# Mutations in a minibinder against an antitoxin toxin-binding domain

A helical arginine marks this site, offering a binder both a positive charge and a long side chain to lie against. The target is an antitoxin Xre/MbcA/ParS-like toxin-binding domain-containing protein from Pseudomonadota, and the binder is a helical minibinder of 63 residues. All structures and binding effects described here are computed, not measured.

Target sequence: MEKNLAERRGVMALKGVNIPESVFHDQREYIKVVRHGIQGSVIKEAMIAMGVNRDVFLRLLDVDSSNLSKYYRRRLHRKDSEEVLDTLRVYREAVNVFGNVEVARDWLGTPINALSGSKPIDMFDTSEGRSLVRSILRKIEHGEFS

Starting design: MEEILKGMTIKELHKLLTVLAELLRLNHENSNDPEISEIVEDIISFAAELVQERIEEKRAKRQ

The two are predicted to dock like this:
């Protein structure tokens, strides 16, 4: 039995991250996981999977550099858990749209005109910035015919 | 390790990063000995930092 394309790409994107794929398909599961709190080890897993440096997560979690490592070894509070999960959701969507982890990582790290020269990854420190990136990904997915 | 990374393309470095991410996840899931698991995590994290630095170097050199 073959999984659909979007589900296969979601699995590919989250390879190396200890978050069940169902979190991104089921709102009740998402709410349960956020309320419980994700393990802080997911932060390091996410950084490596997405190919981003610590600065992205320092801004995302609004913590200074000396405190980030304390997060790795404990369960995150609800607010921080949601920030990390929402970030993973945008990354997962990018991999789904481009069909390739390498291309998605490069796109996230490349200045684009749709963001007035900003990198998509630099929009991740607010939920509105992540929503903007998501809307751009949807436009790319449904592209203009020429 | 850095000599090995010097010979790798950006595409190969990204594949390596994906392998390192999976190894880290497996280490977190299958930890029977916390001390060994912590050492393995530190090794994987160090390797990932080197790979990320190399990717950024190659990206910067290509205008």
């Amino acid at each position: 039995m073959e999984k659909n394309l979007a589900e296969r790409r979601g699995v590919m994107a989250l390879k190396g991250v200890n978050i069940p794929e169902s979190v991104f398909h089921d709102q009740r599961e998402y709410i349960k996981v956020v309320r419980h709190g994700i393990q802080g080890s997911v932060i390091k897993e996410a950084m490596i999977a997405m190919g981003v440096n610590r600065d992205v997560f320092l801004r995302l979690l609004d913590v200074d550099s000396s405190n980030l490592s304390k997060y790795y070894r404990r369960r995150l509070h609800r607010k921080d858990s949601e920030e990390v999960l929402d970030t993973l959701r945008v990354y997962r969507e990018a991999v789904n749209v481009f069909g390739n982890v390498e291309v998605a990582r490069d796109w996230l790290g490349t200045p684009i005109n749709a963001l007035s020269g900003s990198k998509p990854i630099d929009m991740f420190d607010t939920s509105e910035g992540r929503s903007l990136v998501r809307s751009i990904l949807r436009k790319i997915e449904h592209g203009e015919f020429s | 390790m850095e000599e090995i990374l010097k010979g790798m393309t950006i595409k190969e470095l990204h594949k390596l990063l994906t392998v390192l991410a999976e190894l880290l996840r497996l280490n977190h899931e299958n930890s029977n000995d916390p001390e060994i698991s912590e050492i393995v995590e530190d090794i994987i994290s160090f390797a990932a930092e080197l790979v990320q630095e190399r990717i950024e170097e190659k990206r910067a050199k290509r205008q």

The arginine, target Arg105, faces binder helix 2, while helix 3 runs past target Lys44, Ile48 and Val52. Each variant is made from the working design, the best one so far. Mutations always refer to the binder.

1. S45F, V51A and Q52L alter helix 3, where Ser45 rests against target Lys44, Val51 has no steady contact, and Gln52 hydrogen-bonds to the target's Val52 backbone. Carrying these, the binder is predicted to attach less firmly. No reliable pose emerges, and the cause cannot be assigned to one mutation.

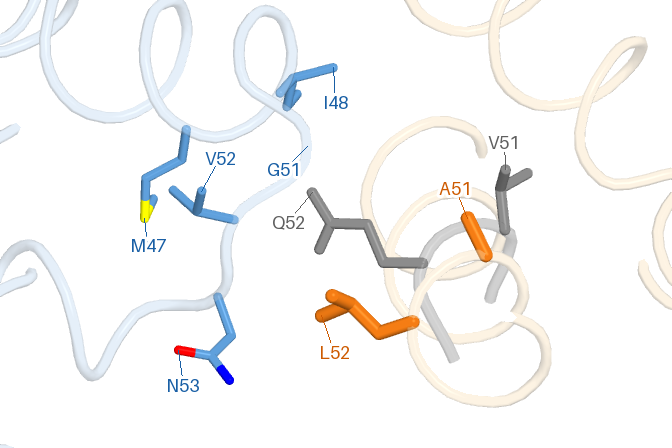
Q52L and V51A overlaid on the earlier pose near target Met47 and Val52, with old side chains gray, new ones orange and target residues blue. Each close-up shows one of several predicted models, with close polar atoms joined by dashes; a bond that most other predictions lack is treated as absent in the text.

2. K11P, L24Y and R25D replace helix 2 residues that touch, respectively, target Glu102, the Lys44–Glu45 pair and Gly16. This variant's predicted affinity sinks below the working design's. Its placement is uncertain; proline may disturb the helix, and Asp25 may repel target Glu45.

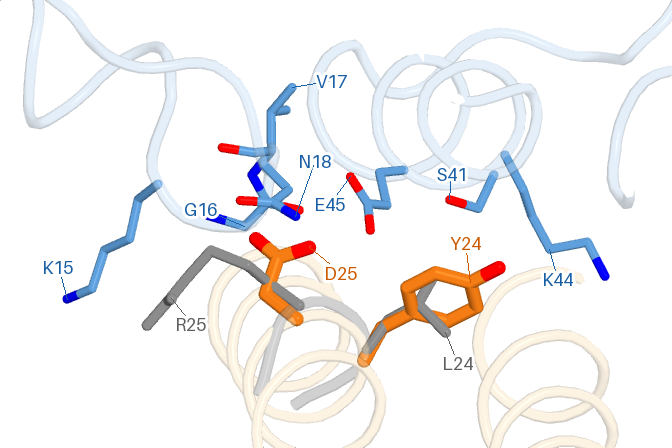
L24Y and R25D overlaid near target Gly16, Lys44 and Glu45.

3. I10D and L17I change helix 2 residues that graze target Glu102 and lean on Arg105, respectively, while Q52S shortens the partner of target Val52. On this prediction, they would make binding weaker. The complex is poorly defined, possibly because serine offers Val52 little surface.

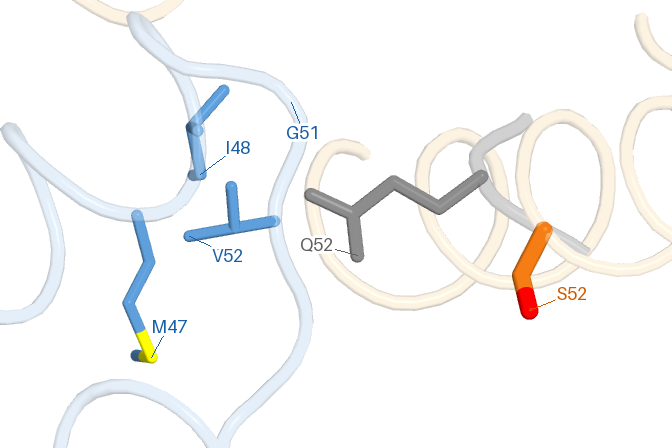
Q52S overlaid near target Met47, Gly51 and Val52.

4. R25M and E29M replace charged residues beside target Gly16 and Asn18, and R59K alters a salt bridge to target Asp106. Introducing them lowers the computed affinity. The binder finds no dependable position, perhaps because methionines suit this polar target loop poorly.

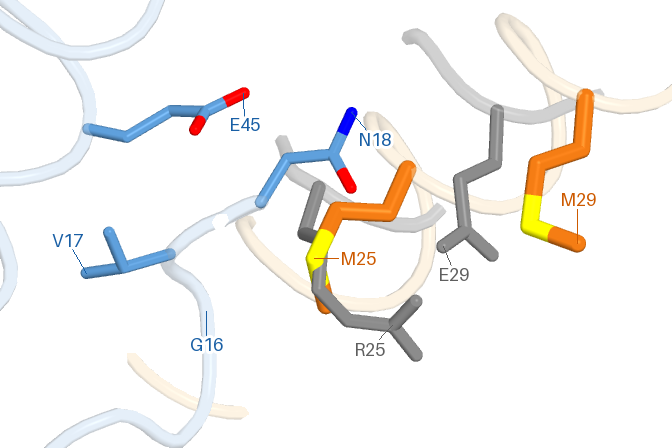
R25M and E29M overlaid near target Gly16 and Asn18.

5. I10A, A21D and E38M affect, in turn, a faint contact with target Glu102, packing against Ile48 and Ala49, and a salt bridge to Arg73. With these, the binder is expected to attach less firmly, so the starting design remains in place. No clear pose results; pressing Asp21's charge against nonpolar side chains is a plausible cost.

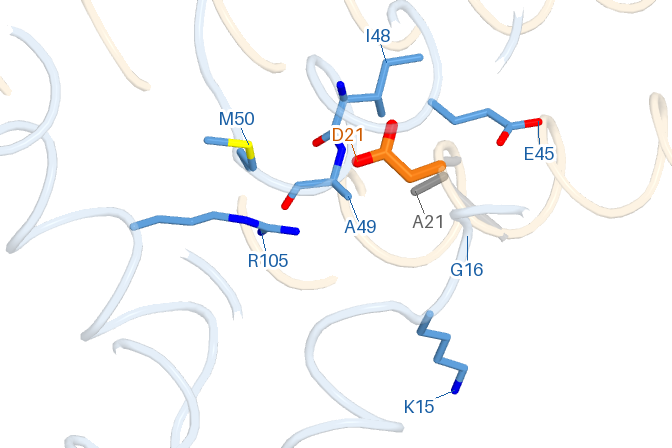
A21D overlaid near target Ile48 and Ala49.

6. T18D, H28R and Q52L replace residues that hydrogen-bond to target Arg105, Glu45 and the Val52 backbone, respectively. The variant's predicted affinity rises, and it becomes the working design. Binder Asp18 forms a salt bridge with Arg105, while Arg28 forms one with target Glu45 and hydrogen-bonds to Asn18 and the Gly16 backbone. Binder Leu52 lies against target Met47, Gly51 and Val52, and binder Glu56 gains a salt bridge to Lys119. Charge pairing and nonpolar packing may both contribute.

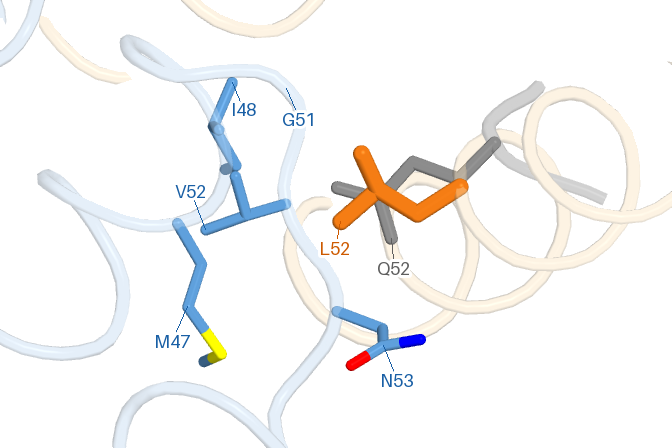
Q52L beside target Met47, Gly51 and Val52.

7. D18T and R28H revert the new partners of target Arg105 and Glu45, and E41D shortens a helix 3 residue paired with target Lys44. On this prediction, binding would be far weaker. The pose becomes unreliable although binder Leu52 remains, suggesting that the salt bridges help position the binder.

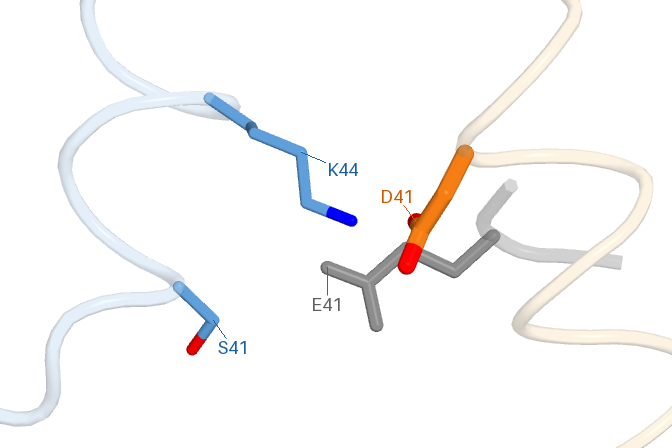
E41D overlaid near target Ser41 and Lys44.

8. R28N, E41T and E56L remove the charges paired with target Glu45, Lys44 and Lys119. Introducing them sharply lowers the modelled affinity. No convincing arrangement appears, plausibly because these shorter, neutral side chains cannot replace the ion pairs.

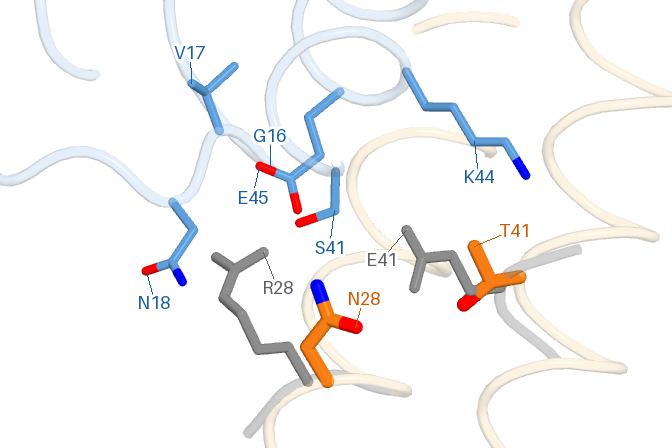
R28N and E41T beside target Asn18, Lys44 and Glu45.

9. L52Y puts an aromatic ring where leucine meets target Met47, Gly51 and Val52. Carrying it, the binder is predicted to attach about as firmly, and leucine stays. Tyrosine keeps Gly51 and Val52 and trades Met47 for target Asn53, so this patch seems to accept either bulky side chain.

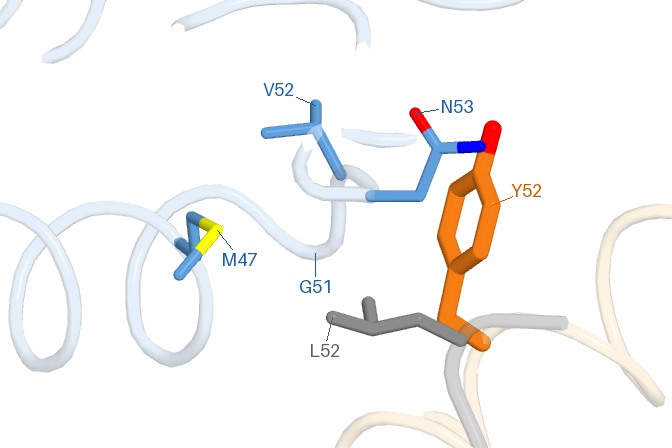
L52Y beside target Met47, Gly51, Val52 and Asn53.

10. E41K reverses the charge facing target Lys44, A48E enlarges a residue resting on target Ile48, and E49A trims one that brushes target Arg54. The variant's predicted affinity sinks far below the working design's. Its pose is unresolved; placing glutamate against hydrophobic Ile48 is one likely penalty.

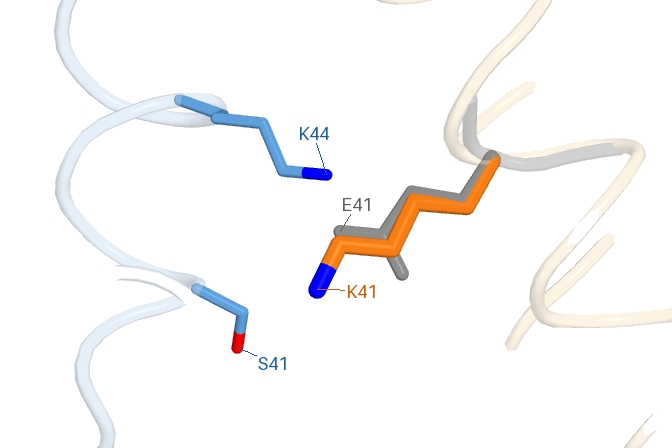
E41K overlaid near target Ser41 and Lys44.

11. E22Y changes a neighbor of target Lys15, E56V removes the partner of Lys119, and R59K replaces an arginine contacting target Arg105, Asp106 and Gly109. On this prediction, they would make binding much weaker. With no trustworthy pose, the loss of polar contacts late in helix 3 is only a possible explanation.

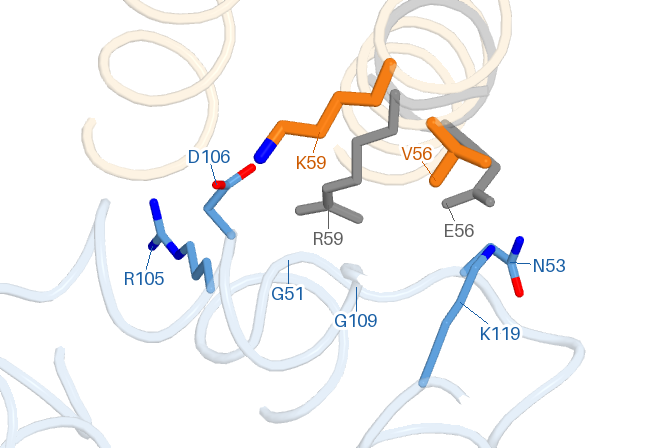
R59K and E56V overlaid near target Arg105, Asp106 and Lys119.

12. S45F, now alone, replaces a serine that only grazes target Lys44. Introducing it greatly raises the predicted affinity, and it joins the working design. The ring settles against target Lys44, Met47 and Tyr72, probably burying nonpolar surface beyond serine's reach. Variant 1 also contained S45F and Q52L, so its decline may reflect V51A or the absence of binder Asp18 and Arg28.

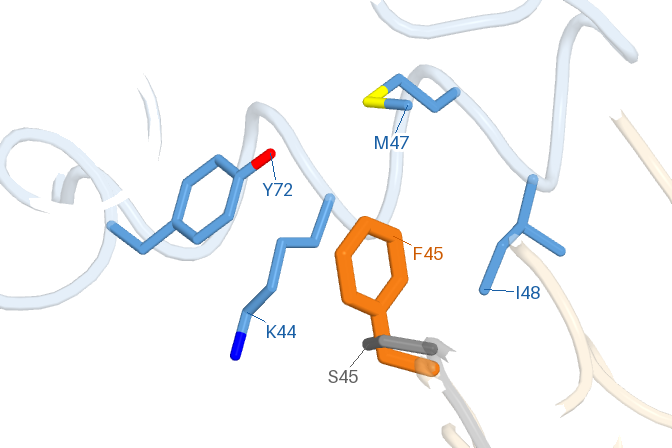
S45F beside target Lys44, Met47, Ile48 and Tyr72.

13. H14G removes the side chain of a helix 2 histidine that lies against target Glu102 and Arg105 and hydrogen-bonds to Arg105 through its backbone. Carrying it, the binder is expected to attach far less firmly. Its position becomes uncertain; in this background, lost packing or glycine's flexibility may be responsible.

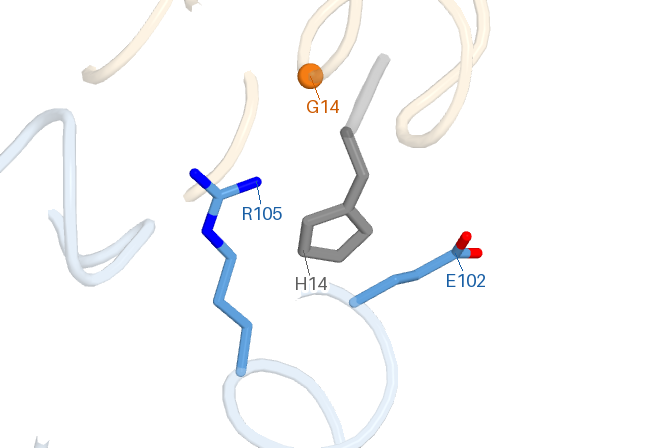
H14G overlaid near target Glu102 and Arg105.

14. H14G returns with E41R, which reverses the charge paired with target Lys44, and I43A, at a position without steady target contact. The variant's predicted affinity rises above the working design's, and all three are carried forward. Binder Gly14 keeps the backbone hydrogen bond to Arg105, and Arg41 just brushes target Ser41. Binder Phe45 gains target Ser41 and Glu45, and Glu56 reaches target Asn53, while binder Leu24 loosens from Glu45 and Ile48 and binder Glu38 loses its salt bridge. The helices may have resettled, but the contacts do not explain why glycine is now tolerated.

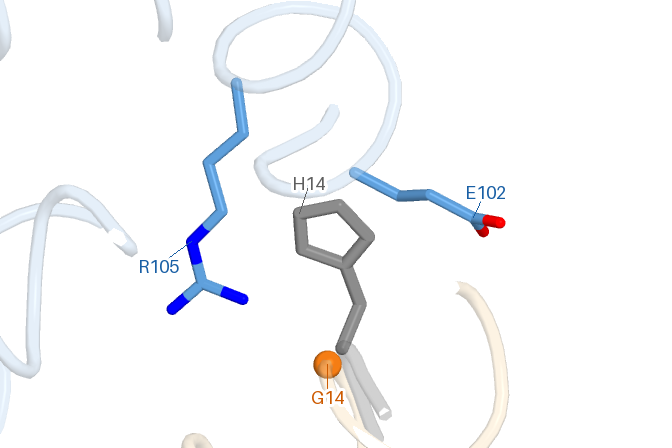
H14G beside target Glu102 and Arg105.

15. D42E, F46S and A47I alter helix 3 residues with no steady target contact. On this prediction, they would make binding far weaker. No well-defined complex forms in the model, perhaps because removing a ring and enlarging an alanine upset the binder's own packing.

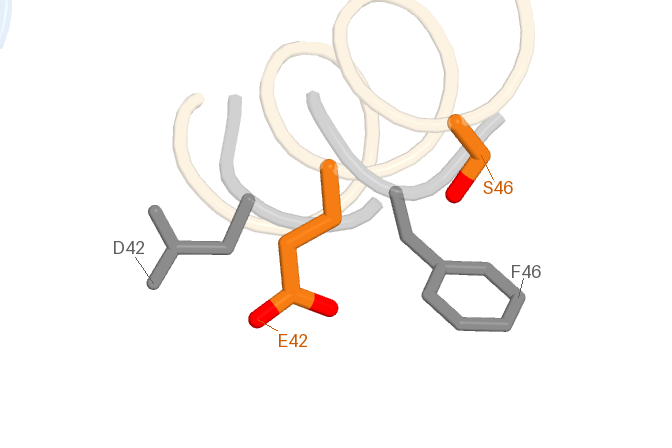
D42E and F46S overlaid on the earlier pose, with no target residue close enough to draw.

16. L24V shortens a leucine skimming target Gly16, Glu45 and Ile48, R28Y replaces the hydrogen-bond partner of target Asn18, and L52M changes the residue on the Val52 patch. Introducing them greatly lowers the computed affinity. Binder Val24 touches Gly16, Tyr28 still lies against Asn18 but hydrogen-bonds to Glu45 instead, and Met52 keeps leucine's partners. Binder Glu56 and Arg59 lose their contacts with target Asn53 and the Gly51 backbone, suggesting a poorer seating of helix 3.

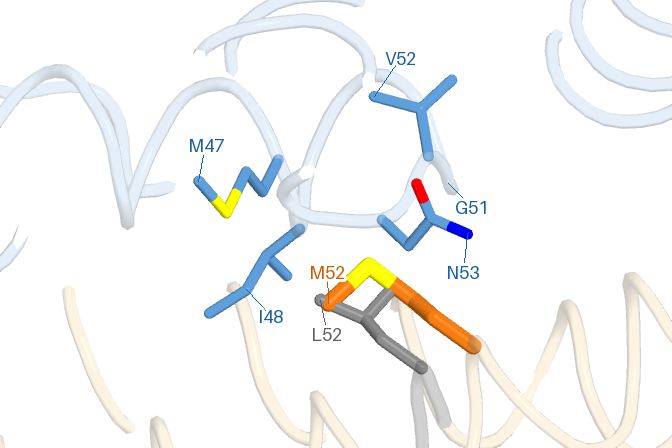
L52M beside target Met47, Gly51 and Val52.

17. F45N replaces the ring covering target Ser41, Lys44, Glu45 and Ile48. Carrying it, the binder is predicted to attach far less firmly. Asparagine reaches only Lys44, which, together with variant 12, suggests that this surface needs a large nonpolar side chain.

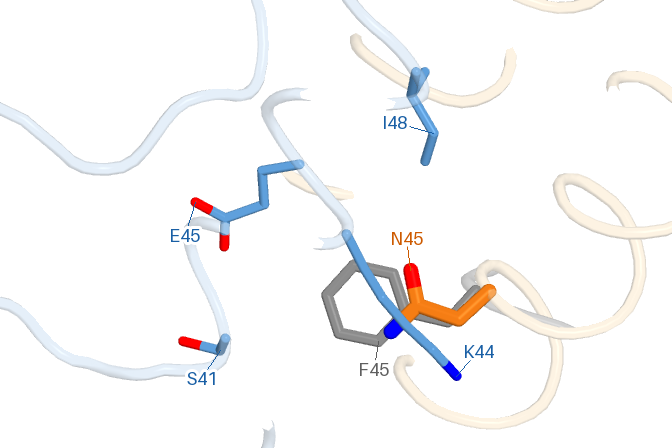
F45N beside target Ser41, Lys44, Glu45 and Ile48.

18. D42E alone lengthens an aspartate with no steady target contact. The variant's predicted affinity stays about level, and the working design is retained. Binder Glu42 forms a salt bridge with target Lys44, whose benefit may be offset by the cost of shedding water. The loss in variant 15 therefore more likely involves F46S or A47I.

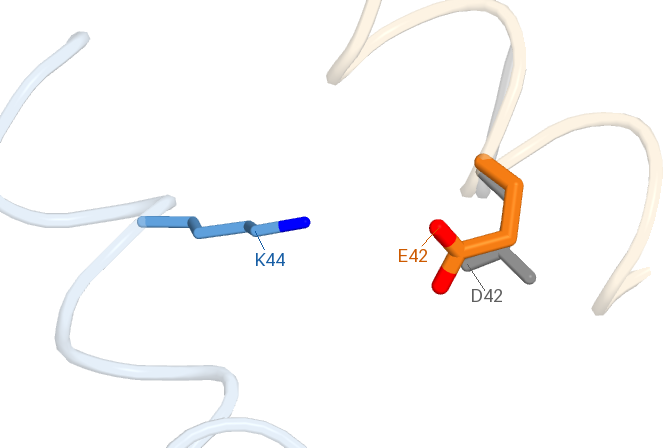
D42E beside target Lys44.

The best design overall is variant 14, which carries H14G, T18D, H28R, E41R, I43A, S45F and Q52L. It is predicted to bind far better than the start, with a confidently modelled interface.

Final design: MEEILKGMTIKELGKLLDVLAELLRLNRENSNDPEISEIVRDAIFFAAELVLERIEEKRAKRQ

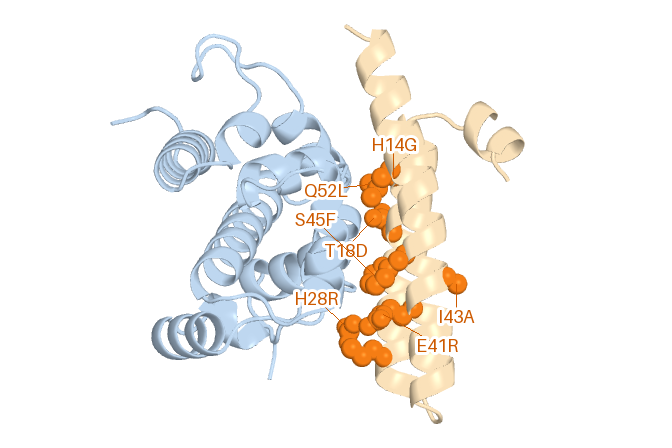
The final complex, with the target pale blue, the binder pale orange and side chains that differ from the start as orange spheres.

The predictions favor a nonpolar face on binder helix 3. Phenylalanine at position 45, covering target Lys44 and Ile48, has the clearest support. Alongside it belong a small residue at 48 and leucine or tyrosine at 52, against target Gly51 and Val52. On helix 2, they favor aspartate at 18 for target Arg105 and arginine at 28 for the target's Asn18 loop, although neither is tested alone.

The predictions disfavor small polar residues at binder position 45, and glycine at 14 without accompanying changes such as E41R and I43A. Less certainly, they argue against acids at 21 or 48, which start out against target Ile48, and against disturbing binder Phe46 and Ala47. An added salt bridge to target Lys44 brings no predicted gain by itself, whereas covering the surface around it with an aromatic ring does.